# Nanobody edits at a helical surface of a phage gp6-like connector protein

The target was a phage gp6-like head-tail connector protein from Rhodobacterales, and the sequence used may represent one domain of it. The site was mostly helical, with a small contribution from loops, and mixed nonpolar and aromatic side chains with amides and acids.

Target sequence: MPFVTVPELKAQLNLDHDLDDALLSHQIDAAEAHVASFIGAPLTDPLPAAIRQAVLMLAAYWYETRETAQAGGAPFAVPFGVHDILQPHRVWVV

The binder was a nanobody (VHH) of 119 residues, with this starting sequence: EVQLVESGGGVVQPGGSLRLSCAASGSSFRIYLSAWYRQAPGKQRELVALILSNGIIESADSVKGRFTISRVNAKDTVYLQMNSLRPEDTALYYCYMFISSRRRMREYWGQGTLVTVSS

The predicted pose of the binder on its target:
């Protein structure tokens, strides 16, 4: 199901422990679902490199802000530039 | 804390060129995305060009073939080379970076540099 892997995300985060693997897996699933919703199509193999990078950025963002956002905010806030990466890939329903 | 320092704006004739630069400074950070946005009077801020940490570049259709975004990896600096400038390119140009520092992912904006294209 996930196109982005926990090891990939850990490399992006420069993370050298396994304590958060379940949380990282959850953040990947959420990021891929958000990206698929935004572009209006399911993610497919091969995943375009721009979409892969957007998923990684979004999952990393949610992971690294988790303590602040989870305590009282919206854990799925989307950075301004992530949607601009995705915009050329949007599928418009005819 | 990360700071963005922009430069390169000014007044230029139609058909002229300018190069904008934006340098990120601070301690121990990683840049995931660098971009230039612009806002003309009475208009919404729009993306001009972006460059991802993996080297992927996207540009607005209105500037393709005229503007080139680039990055100097060793200096944490992003450039916008603007050629064949037109009056409709007149705007306040903003540097944007998405940066990780000290386990915090944050968006950073420059203060803006004005580009005026006028004969």
């Amino acid at each position: 199901m996930p196109f982005v892997t926990v090891p990939e995300l850990k490399a992006q985060l420069n993370l050298d422990h396994d304590l958060d693997d379940a949380l990282l897996s959850h953040q990947i699933d959420a990021a891929e679902a958000h990206v698929a919703s935004f572009i209006g199509a399911p993610l497919t193999d091969p995943l375009p490199a721009a979409i892969r990078q957007a998923v990684l950025m979004l999952a990393a963002y949610w992971y690294e802000t988790r303590e602040t956002a989870q305590a009282g905010g919206a854990p799925f806030a989307v950075p301004f530039g992530v949607h601009d990466i995705l915009q050329p890939h949007r599928v418009w329903v005819v | 804390e990360v700071q963005l320092v922009e430069s390169g704006g000014g007044v230029v004739q139609p058909g002229g060129s300018l190069r904008l630069s934006c340098a990120a400074s601070g301690s121990s950070f990683r840049i995931y995305l660098s971009a230039w946005y612009r806002q003309a009077p009475g208009k919404q801020r729009e993306l001009v060009a972006l460059i991802l940490s993996n080297g992927i570049i996207e540009s607005a259709d209105s500037v393709k073939g005229r503007f080139t975004i680039s990055r100097v990896n060793a200096k944490d600096t992003v450039y916008l080379q603007m050629n064949s400038l037109r009056p409709e390119d007149t705007a306040l140009y903003y540097c944007y970076m998405f940066i990780s520092s000290r386990r915090r992912m944050r968006e950073y904006w420059g203060q803006g540099t004005l580009v005026t294209v006028s004969s």

All structures and outcomes described here were computed, and none was measured in an experiment. Residues are numbered sequentially along each chain, without an antibody numbering scheme. Target residues are identified as such, and all others belong to the binder. Each mutant was made from the best design so far and compared with it. The starting design could not be placed reliably on the target.

## Uncharged side chains of the three CDRs

The first mutant, Y32S/L33N in CDR1, was expected to hurt binding. It replaced an aromatic ring and a branched hydrocarbon with small polar groups, which offer less nonpolar surface to bury. Neither it nor the starting design had a dependable modelled pose, so the loss could not be traced to particular contacts or to either edit alone.

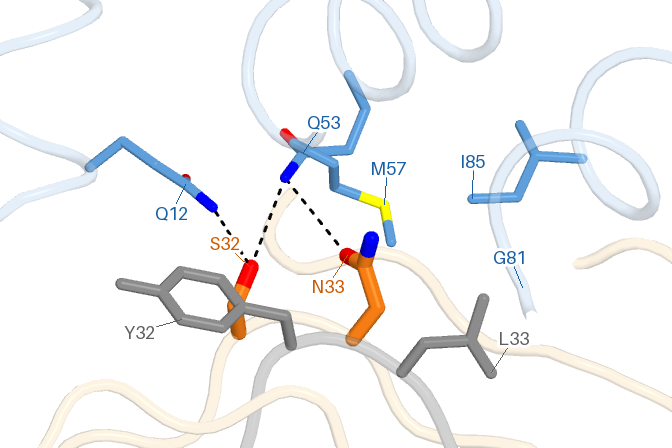
Y32S/L33N is shown with target Q12, Q53, M57, G81 and I85, with old side chains in gray, new ones in orange and target residues in blue. The close-ups each come from a single predicted structure, whose polar contacts are dashed; the text goes by what most predictions agree on, which may be fewer bonds.

With Y96H, at the base of CDR3, predicted affinity fell. Histidine retained an aromatic ring, but a smaller and more polar one. The position of the nanobody remained uncertain, leaving no contacts to interpret.

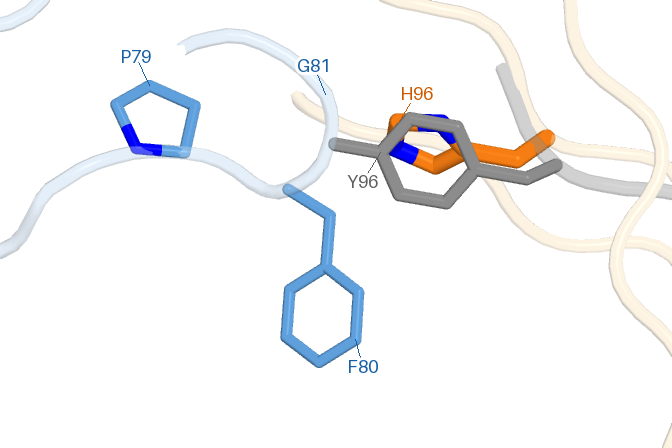
Y96H is shown with target P79, F80 and G81.

Y96N also lowered predicted affinity, again without a trustworthy pose. Both histidine and asparagine can form hydrogen bonds, so the results suggested that this ability alone was insufficient and that the size or reach of tyrosine mattered. The starting design remained the best design so far.

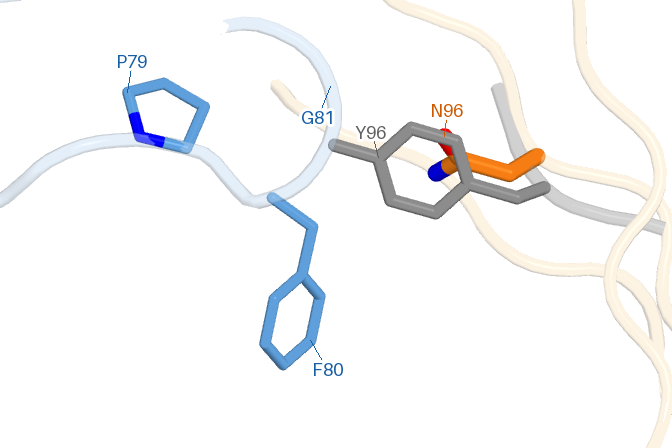
Y96N is shown beside target P79, F80 and G81.

The CDR2 mutant L50R/L52I was expected to help greatly, and both edits were carried forward. The nanobody now adopted a well-defined pose. R50 formed a salt bridge with target D84, hydrogen-bonded to the backbone of that residue and lay against target I85, while I52 rested on target Q53 and I85. Arginine plausibly suited this patch because its charged tip could pair with the acid while its aliphatic stem covered the nonpolar neighbour, a combination unavailable to leucine. Isoleucine changed the branching at position 52 but kept it hydrophobic. Because the edits were made together, their contributions could not be separated.

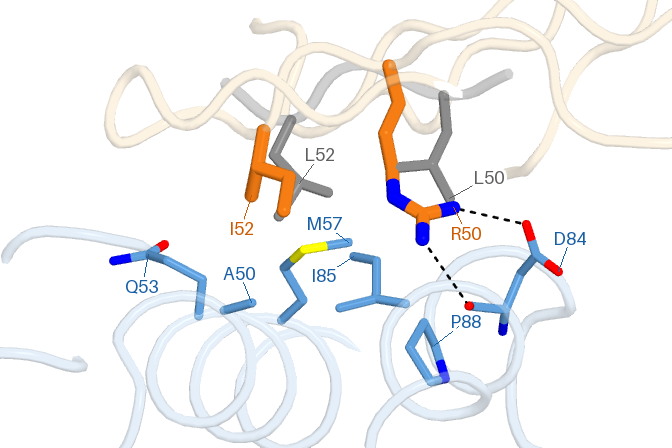
L50R/L52I is shown with target A50, Q53, M57, D84, I85 and P88.

## The rim and the backbone around target F80

Predicted affinity fell with E58Q in CDR2. E58 had only grazed target A50, and the glutamine made similarly marginal contact with target A50 and I85, while R50 gained packing against target D84. These contacts did not explain the loss. Since glutamine is close to glutamate in size, the negative charge may have mattered, for example by influencing nearby basic side chains of the binder.

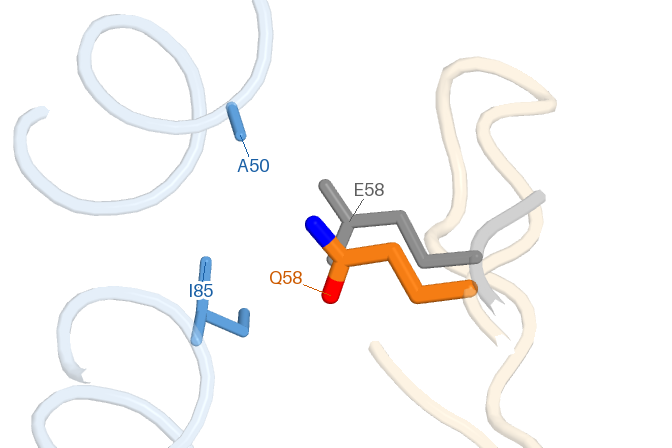
E58Q is shown with target A50 and I85.

Y96F/R103K, in CDR3, was expected to hurt. Y96 had lain against target F80 and G81 and formed a hydrogen bond to the backbone of target G81. Phenylalanine preserved the packing but, lacking the hydroxyl, lost the bond. R103 had lightly brushed target L15 and E64, whereas lysine brushed only the latter, and elsewhere Y32 gained contact with target M57. Loss of the hydroxyl was a reasonable explanation, consistent with the earlier replacements of Y96, although an effect of R103K could not be excluded.

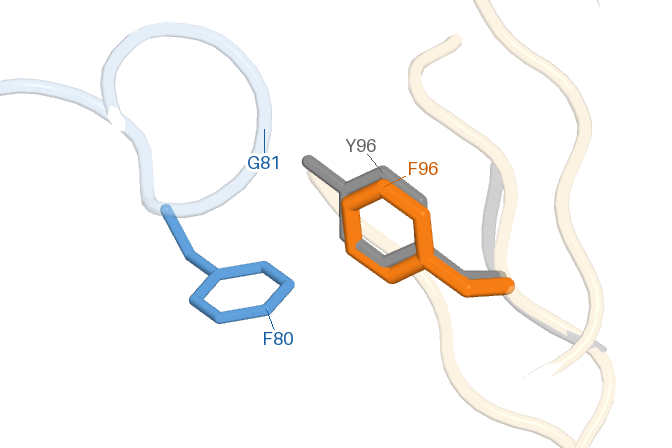
The Y96F edit is shown with target F80 and G81.

S100A, also in CDR3, reduced predicted affinity. Serine and alanine each made only glancing contact with target E64, so the contacts offered no clear cause. A polar side chain may simply have been better suited than a methyl group to the surroundings of this acid.

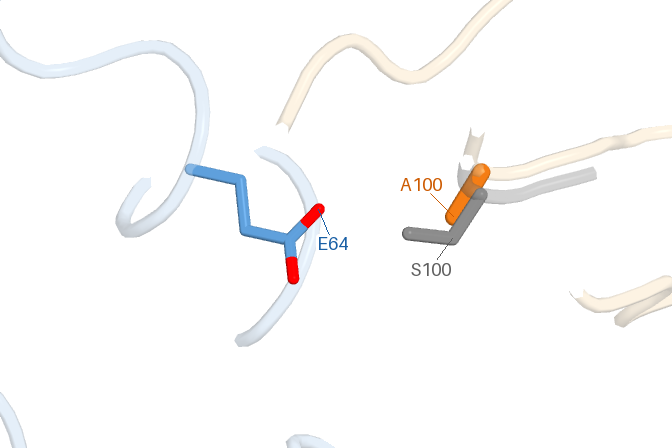
S100A is shown next to target E64.

The CDR1 mutant R30A left predicted affinity about the same. R30 had donated a hydrogen bond to the backbone of target Q12, and alanine had no persistent contact with the target. In this design the bond apparently contributed little, perhaps because ordering a long, flexible side chain offset its benefit. The edit was not kept.

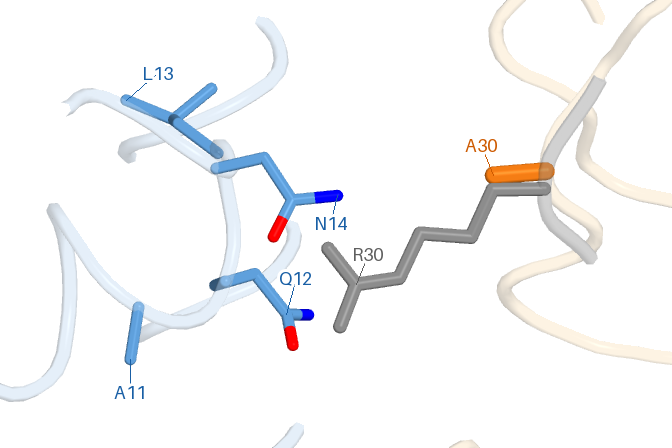
R30A is shown with target A11, Q12, L13 and N14.

E58N caused a large fall in predicted affinity. The faint contact with target A50 disappeared, and R50 again gained packing against target D84, changes that seemed too small to account for the result. Both amides tried at position 58 removed the charge, and the shorter one fared worse, suggesting that charge and length each had a role.

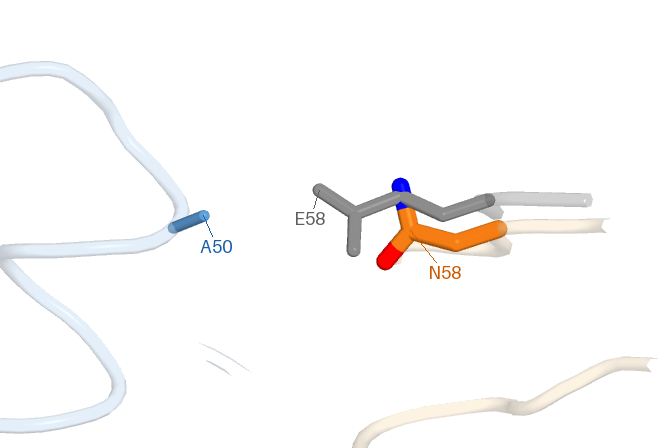
E58N is shown with target A50.

E107Q, in CDR3, was expected to hurt severely. E107 had fitted against target P79 and F80 and hydrogen-bonded to the backbone of target F80 and G81. With glutamine, the complex could no longer be modelled with confidence. A carboxylate can accept hydrogen bonds from successive backbone NH groups, whereas an amide exchanges one accepting oxygen for a donor and carries no charge. The glutamate therefore probably served as an anchor for the whole pose.

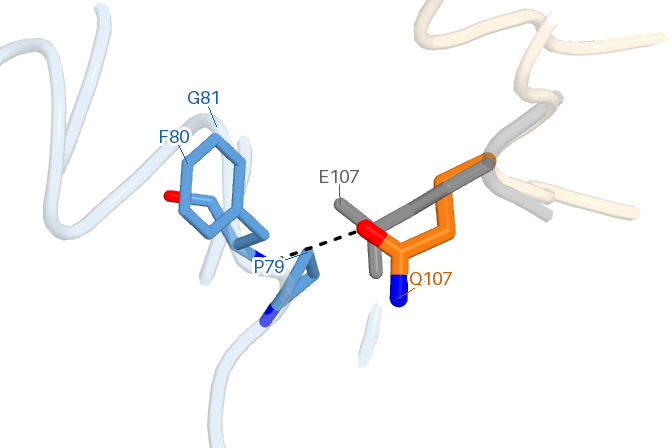
E107Q is shown with target P79, F80 and G81.

## Polar contacts around target Q12, E64 and F80

Predicted affinity rose with S100R, which joined L50R/L52I in the best design so far. Where serine had scarcely reached target E64, arginine formed a salt bridge with it, and also lay against target L13 and hydrogen-bonded to its backbone. Y32 additionally gained packing on target M57. The long, positively charged side chain appeared to link two parts of the site that are distant in sequence, which neither serine nor alanine could span.

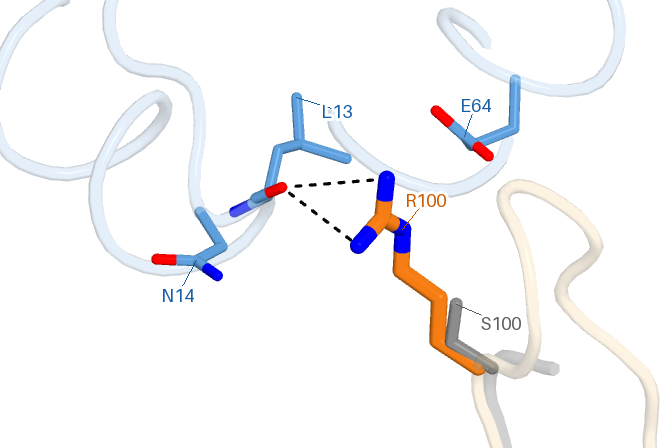
S100R is shown with target L13, N14 and E64.

Y32L, in CDR1, was expected to make little difference and was not adopted. Tyrosine had hydrogen-bonded to the backbone of target Q12 and rested on target M57, while leucine only skimmed both. The mutant also lost a hydrogen bond from R30 to the backbone of target A11 and the packing of L33 against target M57. The contacts did not reveal why these losses were tolerated.

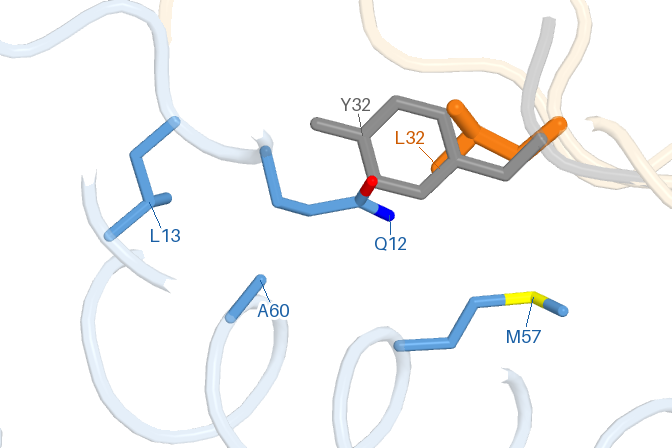
Y32L is shown with target Q12, L13, M57 and A60.

S53E, in CDR2, was expected to help and was carried forward. The serine had been at the limit of contact with target Q12 and Q53, and the longer glutamate formed a hydrogen bond to target Q12. R30 also gained packing against target Q12 and a hydrogen bond to target N14. A carboxylate is a good acceptor for a glutamine amide, so the benefit may have come from this direct bond, from a closer fit of the neighbouring CDR1, or from both.

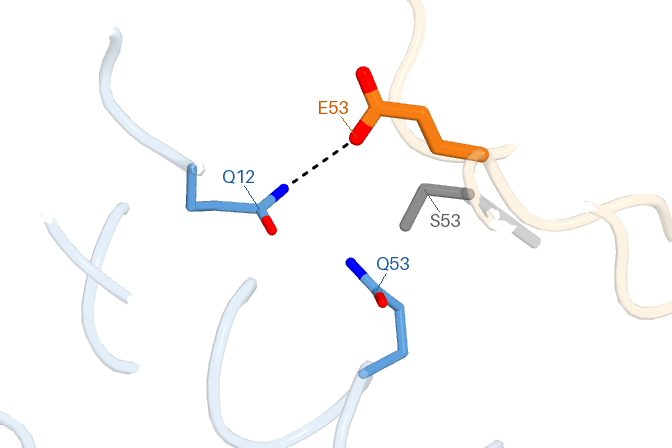
S53E is shown with target Q12 and Q53.

With E107D, predicted affinity fell sharply. Aspartate still met target F80 and bonded to its backbone, but it lost the backbone bond to target G81 and the packing against target P79. The hydrogen bond from E53 to target Q12 was lost as well. This edit preserved the charge and shortened the side chain by a methylene group, whereas E107Q had preserved the length and removed the charge. Together they implied that the position required both properties.

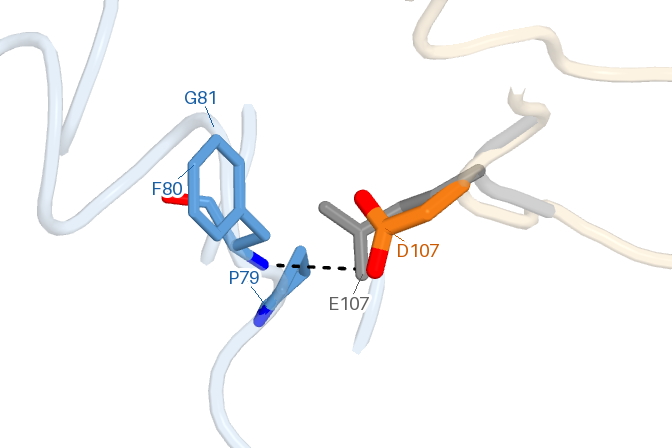
E107D is shown beside target P79, F80 and G81.

R30L was expected to hurt greatly. In the best design so far, R30 hydrogen-bonded to target N14 and to the backbone of target A11 and Q12, and it also lay against target Q12. Leucine maintained no stable contact with the target. The contrast with the neutral R30A might have reflected the more extensive role that arginine had since acquired, or a specific cost of placing a bulky nonpolar group at this polar edge. The two mutants had different parent designs, so these explanations could not be distinguished.

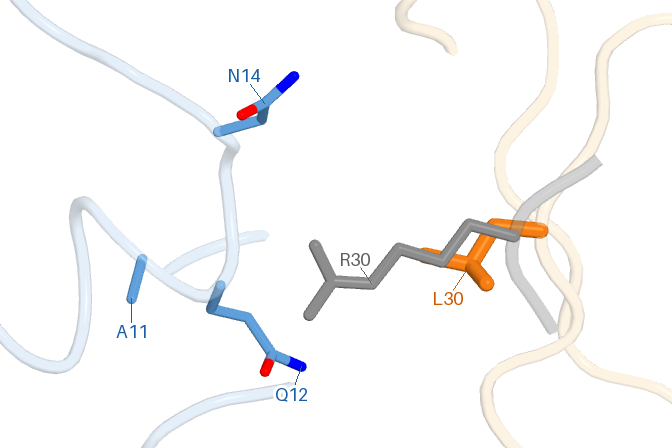
R30L is shown with target A11, Q12 and N14.

Y32L, tested again with E53 now present, left predicted affinity essentially unchanged and was not kept. Leucine gave up the hydrogen bond to the backbone of target Q12, and packing against target Q12 and M57 dwindled to slight contact. R30 lost its bonds to target N14 and the target A11 backbone, along with its packing on target Q12. That these contacts could disappear at no evident cost argued against attributing the R30L result to them alone.

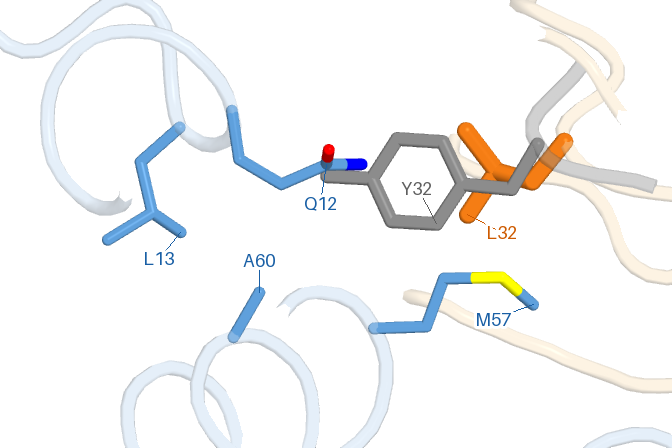
Y32L is shown beside target Q12, L13, M57 and A60.

## The interface as a whole

The best design overall carried L50R/L52I/S53E/S100R. Its predicted affinity was far higher than that of the starting design, and its interface was modelled with confidence.

Final sequence: EVQLVESGGGVVQPGGSLRLSCAASGSSFRIYLSAWYRQAPGKQRELVARIIENGIIESADSVKGRFTISRVNAKDTVYLQMNSLRPEDTALYYCYMFIRSRRRMREYWGQGTLVTVSS

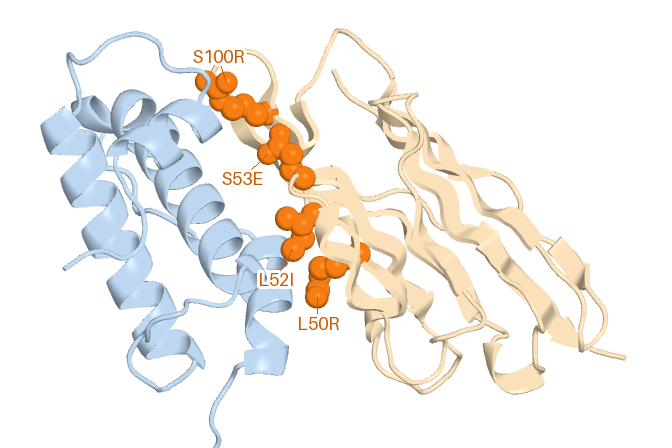
The whole final complex is shown with the target in pale blue, the binder in pale orange and the side chains that differ from the start as orange spheres.

The predictions favored a nonpolar centre bordered by long polar side chains. In the centre, L33 and I52 covered target I85, L33 and F98 met target M57, and F98 and M105 lay against target Y61. Y96 and the framework residues Y37 and W109 gathered around target F80, with Y37 also hydrogen-bonding to target D84. N54 and I56 extended the interface to target Q53, A49 and A50. Most of these positions were never edited alone, so their importance was inferred mainly from the modelled structure.

Around this centre, the predictions favored side chains with both the reach and the chemistry to meet their partners: arginine at 100 for target E64, glutamate at 53 for target Q12, and arginine at 50, introduced with isoleucine at 52, for target D84. The backbone at target F80 and G81 was best served by glutamate at 107 and tyrosine at 96. Glutamate was also preferred at 58 despite its minimal contact, while position 32 accepted either tyrosine or leucine. The changes to avoid, according to the predictions, were shortening or neutralizing E107, replacing E58 with an amide, putting smaller side chains at 96, placing leucine at 30 or alanine at 100, and making positions 32 and 33 small and polar together.